Designing a minibinder against a Methylobacterium DUF6883 protein

A tryptophan sits in a loop at one edge of this site, next to a glutamate. Beyond it lie several strands, a pair of arginines and a hydrophobic pocket lined by helices. The target is a DUF6883 domain-containing protein from Methylobacterium, and the binder has 63 residues in three helices.

Target: MFSDGERRRAYVPLAKVTRYLPCLDNGPEAAAKAAFFVRFGFDPRRPEDLIVALQRPATENSIREIWSDEWGLHFEVEGPLLTPDGRAPKTRTSWMQAHERMSPPRLITAFPI

Starting binder: QKFSKKEEKKIFKEYKKEFIEKFGYSSEEAEDAVKYMLSKAKKYRGNPKDFLKKMYKKMFAFF

Computed backbone of the complex, before any changes:
């Protein structure tokens, strides 16, 4: 069961964002993959802005589902992603805290809904 | 059970390699991603291998 305290410690790995955003500079195919977040005003040279934006849903958006399995505790939240351009697209983020680690929940994926 | 234990181990190894090589994930991040995908696939009411392919493509395309 996730407490509010545990969800407040949920984090976005830096490499996840820095790997994703630089794809804009690596040609048309990579640019198309990364274009979603850039289209909403995130600057590829400021990955910390996207990290902060992706971390907010863990505590601020409505929980869609919570479940556990042999690997860990999971939750998914849905709601607006606060974006620099203000459009705040509805986004689902998925989070997991592995049983084998004492780390906080980690962002697994995010996508528009 | 949606997958045999042998099949699950094979899927885990193959997708973990994809996340490391294609997404640049660390081993720990790749394992978490595959665990999430398998967890969702076990809850999916349709073909679980089709679900894994769709989820992988979605994660690759968006995040």
């Amino acid at each position: 069961m996730f407490s509010d305290g545990e969800r407040r410690r949920a984090y976005v790995p830096l490499a996840k964002v820095t790997r994703y955003l630089p794809c804009l500079d690596n040609g048309p195919e990579a640019a198309a993959k990364a274009a979603f977040f850039v289209r909403f005003g995130f600057d590829p040279r400021r990955p910390e802005d996207l990290i902060v934006a992706l971390q907010r849903p863990a505590t601020e958006n409505s929980i869609r589902e919570i479940w556990s399995d042999e690997w860990g505790l999971h939750f998914e939240v849905e709601g607006p992603l606060l974006t620099p351009d203000g459009r705040a697209p509805k986004t689902r983020t998925s989070w997991m805290q592995a049983h084998e680690r004492m780390s906080p929940p980690r962002l697994i994926t995010a996508f528009p809904i | 059970q949606k997958f045999s234990k042998k099949e699950e181990k094979k899927i885990f190894k193959e997708y973990k390699k994809e996340f490391i090589e294609k997404f640049g994930y660390s081993s720990e991040e790749a394992e978490d991603a595959v665990k999430y995908m398998l967890s969702k696939a076990k809850k999916y009411r349709g073909n679980p291998k089709d679900f894994l392919k769709k989820m992988y493509k979605k994660m690759f395309a968006f995040f």

All the structures and binding outcomes here come from computation, and none has been measured. Each trial mutates the baseline, the best design so far. Mutated residues always belong to the binder.

1. Lysine 42 to arginine improves predicted binding. Both side chains form a salt bridge from the second helix to the target's Glu70, but arginine also packs on neighboring Trp71, probably helped by its flat, charged tip. This becomes the baseline.

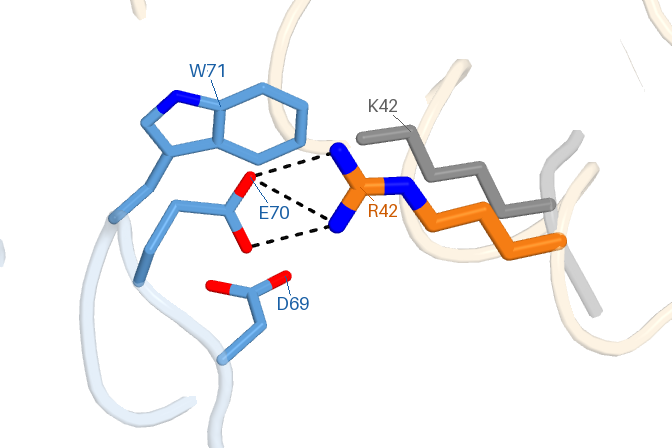
Lysine 42 to arginine beside Asp69, Glu70 and Trp71, with the old side chain gray, the new one orange and target residues blue. In every panel, a dashed line is a polar contact in that particular model; a bond that most other predictions lack is treated as absent in the text.

2. Relative to the baseline, alanine 33 to leucine, tyrosine 36 to alanine, lysine 58 to aspartate and alanine 61 to lysine greatly weaken the predicted association. Leu33 packs on the target's Ile108, but position 36 loses hydrogen bonds to Glu76 and Ser94 and packing on Trp67, while Asp58 leaves Phe111. Removing the tyrosine is a plausible cause, though it isn't tested alone.

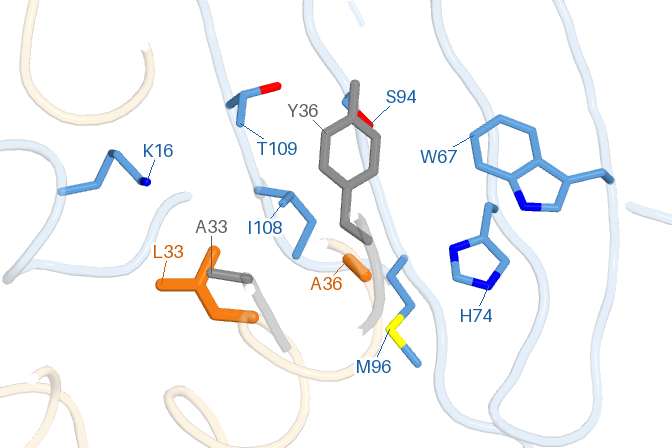
Tyrosine 36 to alanine and alanine 33 to leucine, near target Trp67, Ser94 and Ile108.

3. Changing glycine 24 to glutamate, lysine 43 to tryptophan, lysine 58 to valine and phenylalanine 63 to asparagine seems to hurt badly in the model. The terminal Phe63 fills the target's pocket around Tyr20, Phe37 and Leu54, whereas polar asparagine only grazes it. A backbone hydrogen bond to the target's Arg19 and a salt bridge to Glu65 also go, so the blame may be shared.

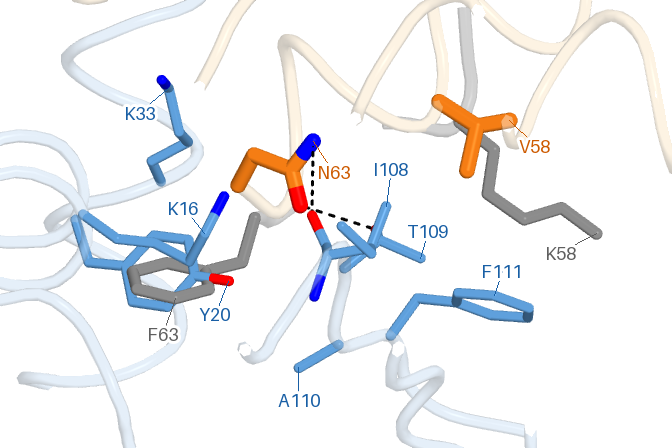
Phenylalanine 63 to asparagine and lysine 58 to valine, near target Lys16, Tyr20 and Phe111.

4. Think of phenylalanine 63 to isoleucine as neutral for predicted binding. Isoleucine reaches less of the pocket but still packs on the target's Lys16, Phe37 and Ala110, and its backbone gains hydrogen bonds to Thr109 and Ala110, which may compensate. The baseline keeps phenylalanine.

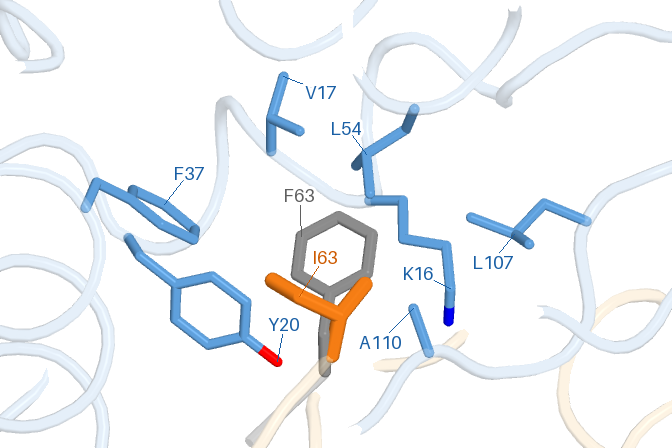
Phenylalanine 63 to isoleucine among target Tyr20, Phe37, Leu54 and Ala110.

5. With glutamate 8 to lysine, phenylalanine 23 to leucine, aspartate 32 to glutamate and phenylalanine 62 to leucine, the modelled complex weakens sharply. Glu32 keeps the salt bridges to the target's Arg101 and Arg106, and positions 8 and 23 had little contact to lose. Leu62 gives up the target's Phe36, Phe111 and Pro112 for Thr109 and Ala110, which may account for part of the drop.

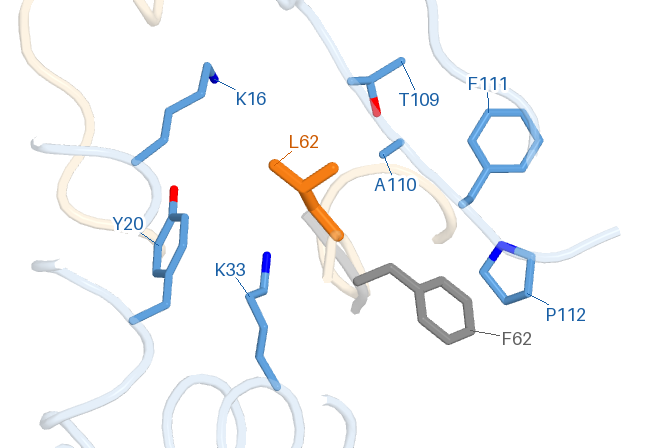
Phenylalanine 62 to leucine near target Thr109, Ala110, Phe111 and Pro112.

6. The aspartate 32 to alanine variant is predicted to bind far worse, and the model cannot place it reliably. From the second helix, Asp32 packs on the target's Met96 and pairs with both Arg101 and Arg106. Alanine has no charge to offer those arginines.

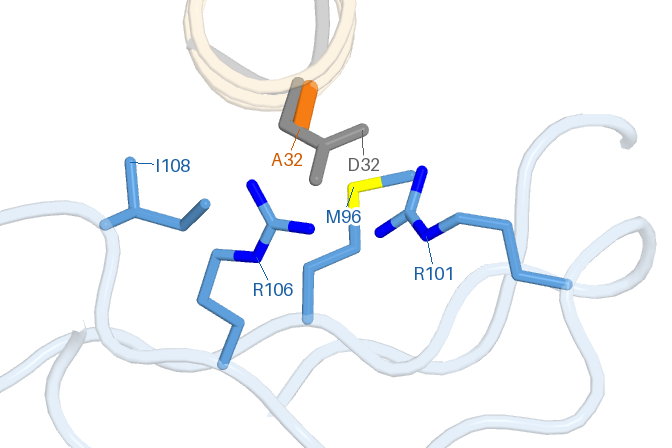
Aspartate 32 to alanine, laid onto the baseline pose near target Met96, Arg101 and Arg106.

7. Phenylalanine 62 to leucine, now alone, weakens predicted binding. At the end of the third helix, leucine still packs on the target's Phe36, Phe111 and Pro112 and adds Phe37 and Ala110, though a backbone hydrogen bond to Tyr20 goes. A flat ring may suit this aromatic patch better than a branched chain.

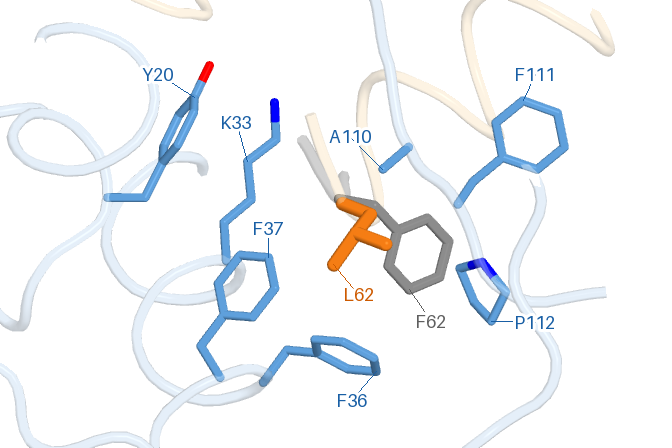
Leucine replacing phenylalanine 62 beside target Phe36, Phe111 and Pro112.

8. Against the baseline, lysine 40 to arginine, arginine 42 to glutamine, phenylalanine 62 to tyrosine and phenylalanine 63 to methionine leave the predicted association about the same. Arg40 keeps a salt bridge to the target's Glu76, while Gln42 loses the one to Glu70 but stays on Trp71. Tyr62 preserves the aromatic packing and Met63 occupies the pocket. Gains and losses could be cancelling, and none of these is kept.

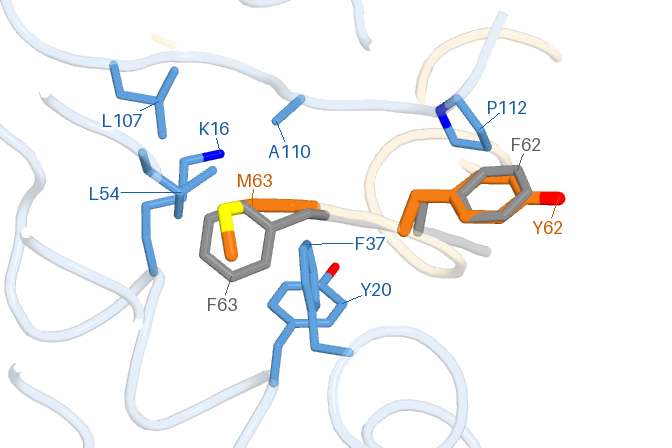
Phenylalanine 63 to methionine and phenylalanine 62 to tyrosine, near target Tyr20, Phe37 and Pro112.

9. The glutamate 29 to arginine change seems to hurt predicted binding severely, leaving no trustworthy pose. The binder's Glu29, early in the second helix, forms a salt bridge with the target's Arg19. Reversing its charge probably turns attraction into repulsion.

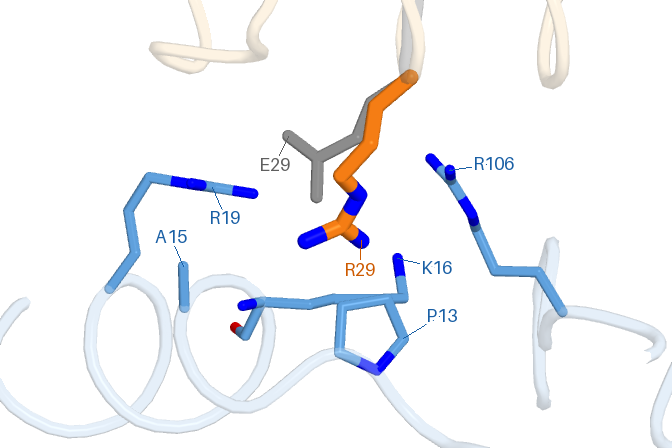
Glutamate 29 to arginine, laid onto the baseline pose near target Lys16, Arg19 and Arg106.

10. Think of glycine 24 to isoleucine, glutamate 28 to valine, lysine 43 to arginine and phenylalanine 62 to tyrosine as a large predicted downgrade. The pose is too uncertain to read new contacts. Valine cannot replace Glu28's salt bridges to the target's Arg101 and Arg106, and isoleucine may strain the loop beside Arg19, but neither effect is isolated.

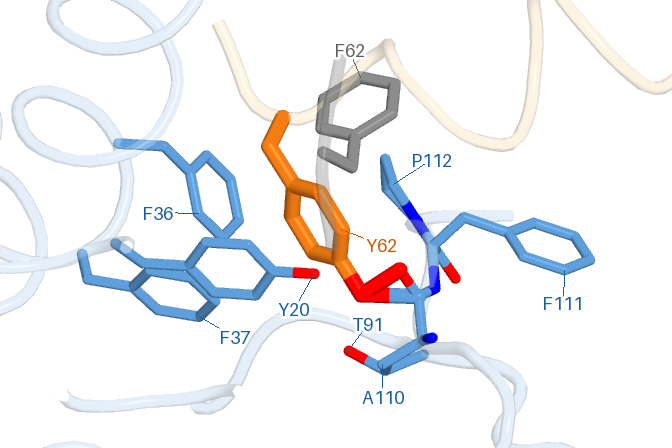
Phenylalanine 62 to tyrosine near target Phe36, Phe111 and Pro112.

11. Owing to tyrosine 25 to glutamine, the modelled complex weakens. In the loop after the first helix, tyrosine hydrogen bonds to the target's Lys16, while glutamine merely brushes Arg19. The cost likely comes from losing a polar contact without making another.

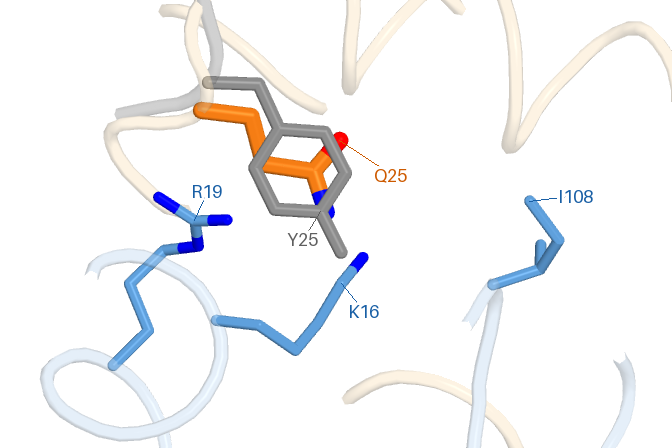
Tyrosine 25 to glutamine beside target Lys16 and Arg19.

12. The variant with phenylalanine 23 to leucine, tyrosine 25 to aspartate, lysine 35 to histidine and lysine 43 to arginine is predicted to bind better. Asp25 trades the bond to the target's Lys16 for a salt bridge to Arg19, which also hydrogen bonds to the binder's backbone at Leu23. His35 adds a hydrogen bond to the target's Trp71, and Arg43 keeps lysine's contacts with Glu65 and Trp67. The credit can't be divided, and all four join the baseline.

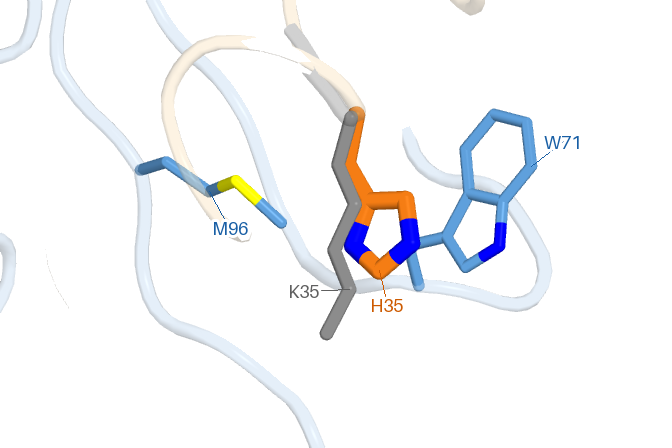
Lysine 35 to histidine beside target Trp71 and Met96.

13. Lysine 22 to glutamate weakens predicted binding. Neither residue makes lasting contact with the target from this spot in the first helix, so direct contacts don't explain it. The effect may be indirect, since the binder's Gly24 and Glu29 both lose their bonds to the target's Arg19.

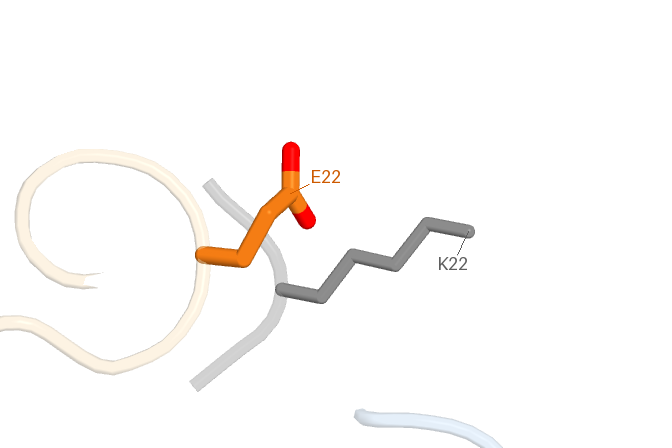
Lysine 22 to glutamate, with no target residue close enough to draw.

14. Relative to the baseline, lysine 40 to histidine weakens the computed association. Histidine still packs on the target's Trp67, but salt bridges to Glu65 and Glu76 give way to a hydrogen bond with Glu76. This acidic stretch of the strands appears to prefer a full positive charge.

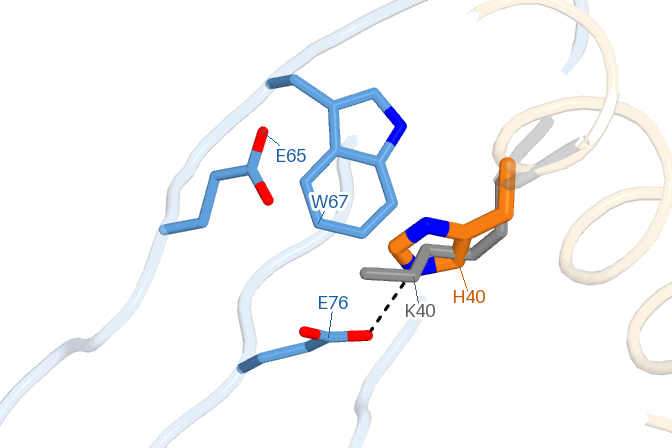
Lysine 40 to histidine beside target Glu65, Trp67 and Glu76.

15. Changing leucine 23 to phenylalanine, aspartate 32 to tyrosine, lysine 58 to glutamine and phenylalanine 60 to methionine seems to hurt a great deal in the model. Tyr32 packs and hydrogen bonds against the target's Arg106 but cannot form salt bridges, echoing trial 6. Position 23 also loses its bond to the target's Arg19, and position 60 lets go of the target's Glu29 and Lys33.

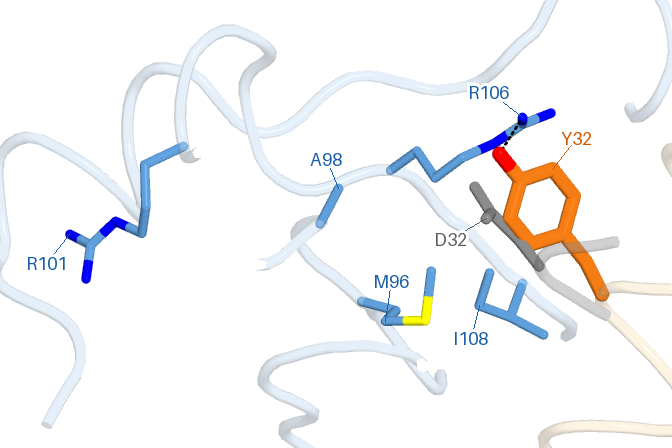
Aspartate 32 to tyrosine among target Met96, Arg101, Arg106 and Ile108.

16. Think of tyrosine 36 to leucine, serine 39 to isoleucine, methionine 59 to leucine and phenylalanine 60 to glutamate as a steep predicted downgrade, with no dependable pose. Leu36 and Ile39 lack the hydroxyls suited to the baseline's hydrogen bonds with the target's Glu76, Ser94, Trp67 and Asp69. Glu60 may also repel the target's Glu29. Any of these could contribute.

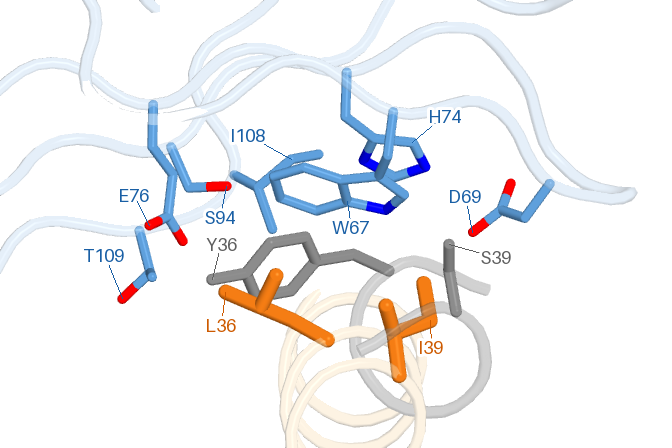
Tyrosine 36 to leucine and serine 39 to isoleucine, near target Trp67, Asp69, Glu76 and Ser94.

17. Owing to glutamate 29 to alanine, the modelled complex weakens greatly and the binder shifts position. The salt bridge to the target's Arg19 disappears, as does the one between the binder's Glu28 and the target's Arg106. Together with trial 9, this suggests the acid helps hold the binder in place.

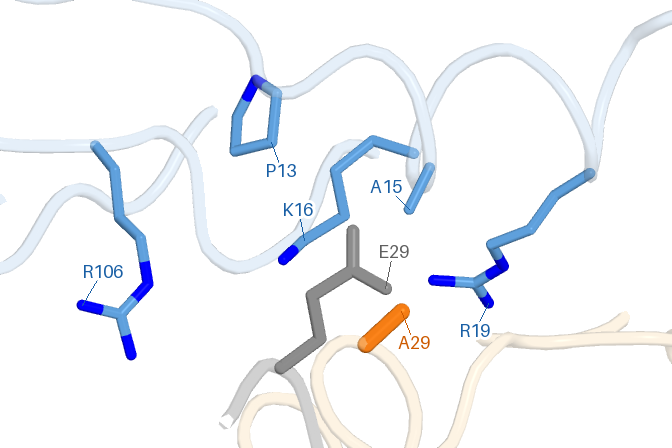
Glutamate 29 to alanine near target Ala15, Lys16 and Arg19.

18. The variant with aspartate 32 to glutamate, leucine 38 to phenylalanine, arginine 43 to lysine and phenylalanine 60 to asparagine is predicted to bind far worse. The longer Glu32 pairs with the target's Arg106 but not Arg101. Phe38 leaves the target's Trp71, Lys43 comes off Trp67 and Asn60 loses steady contact, so no single cause stands out.

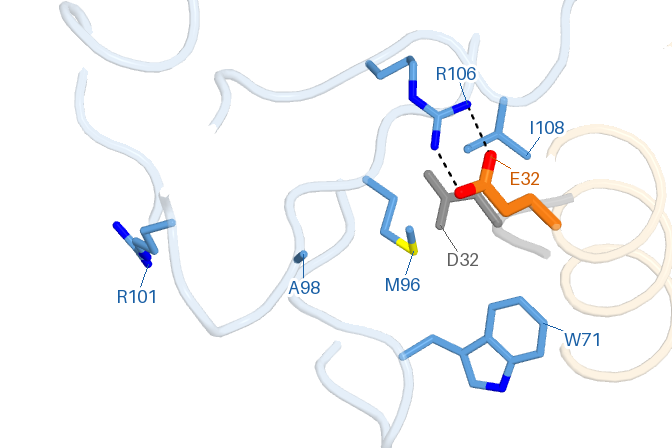
Aspartate 32 to glutamate near target Trp71, Met96, Arg101 and Arg106.

The best design comes from trial 12 and carries Leu23, Asp25, His35, Arg42 and Arg43. It is predicted to bind far better than the starting design, with a confidently modelled interface.

Final binder: QKFSKKEEKKIFKEYKKEFIEKLGDSSEEAEDAVHYMLSKARRYRGNPKDFLKKMYKKMFAFF

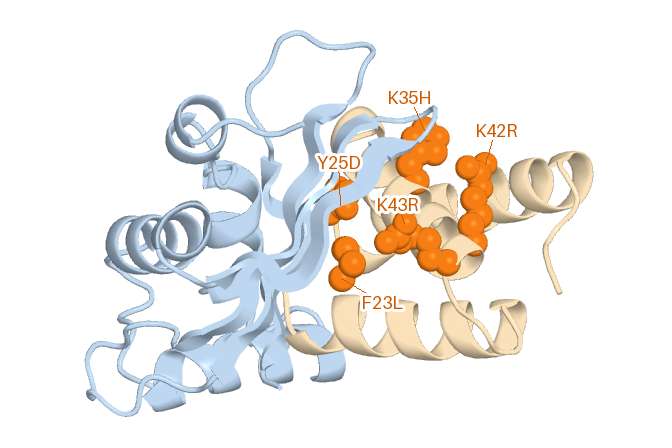
The final complex, with the target pale blue, the binder pale orange and side chains that differ from the start as orange spheres.

The predictions favor acids facing this target's arginines, most clearly the binder's Glu29 against Arg19 and Asp32 against Arg101 and Arg106, with Asp25 and Glu28 alongside. Further along the second helix they favor positive charge: Lys40 and Arg43 by the target's Glu65 and Glu76, and Arg42 by Glu70 and Trp71. Between these groups, the binder's His35, Tyr36 and Ser39 combine packing with hydrogen bonds, though none is tested alone.

At the binder's tail, the predictions favor an aromatic ring at 62 and a sizeable hydrophobic side chain at 63, where isoleucine does about as well as phenylalanine. They argue against removing the acids at 29 and 32, losing the positive charge at 40, leaving 25 without a polar partner, or placing glutamate at 22.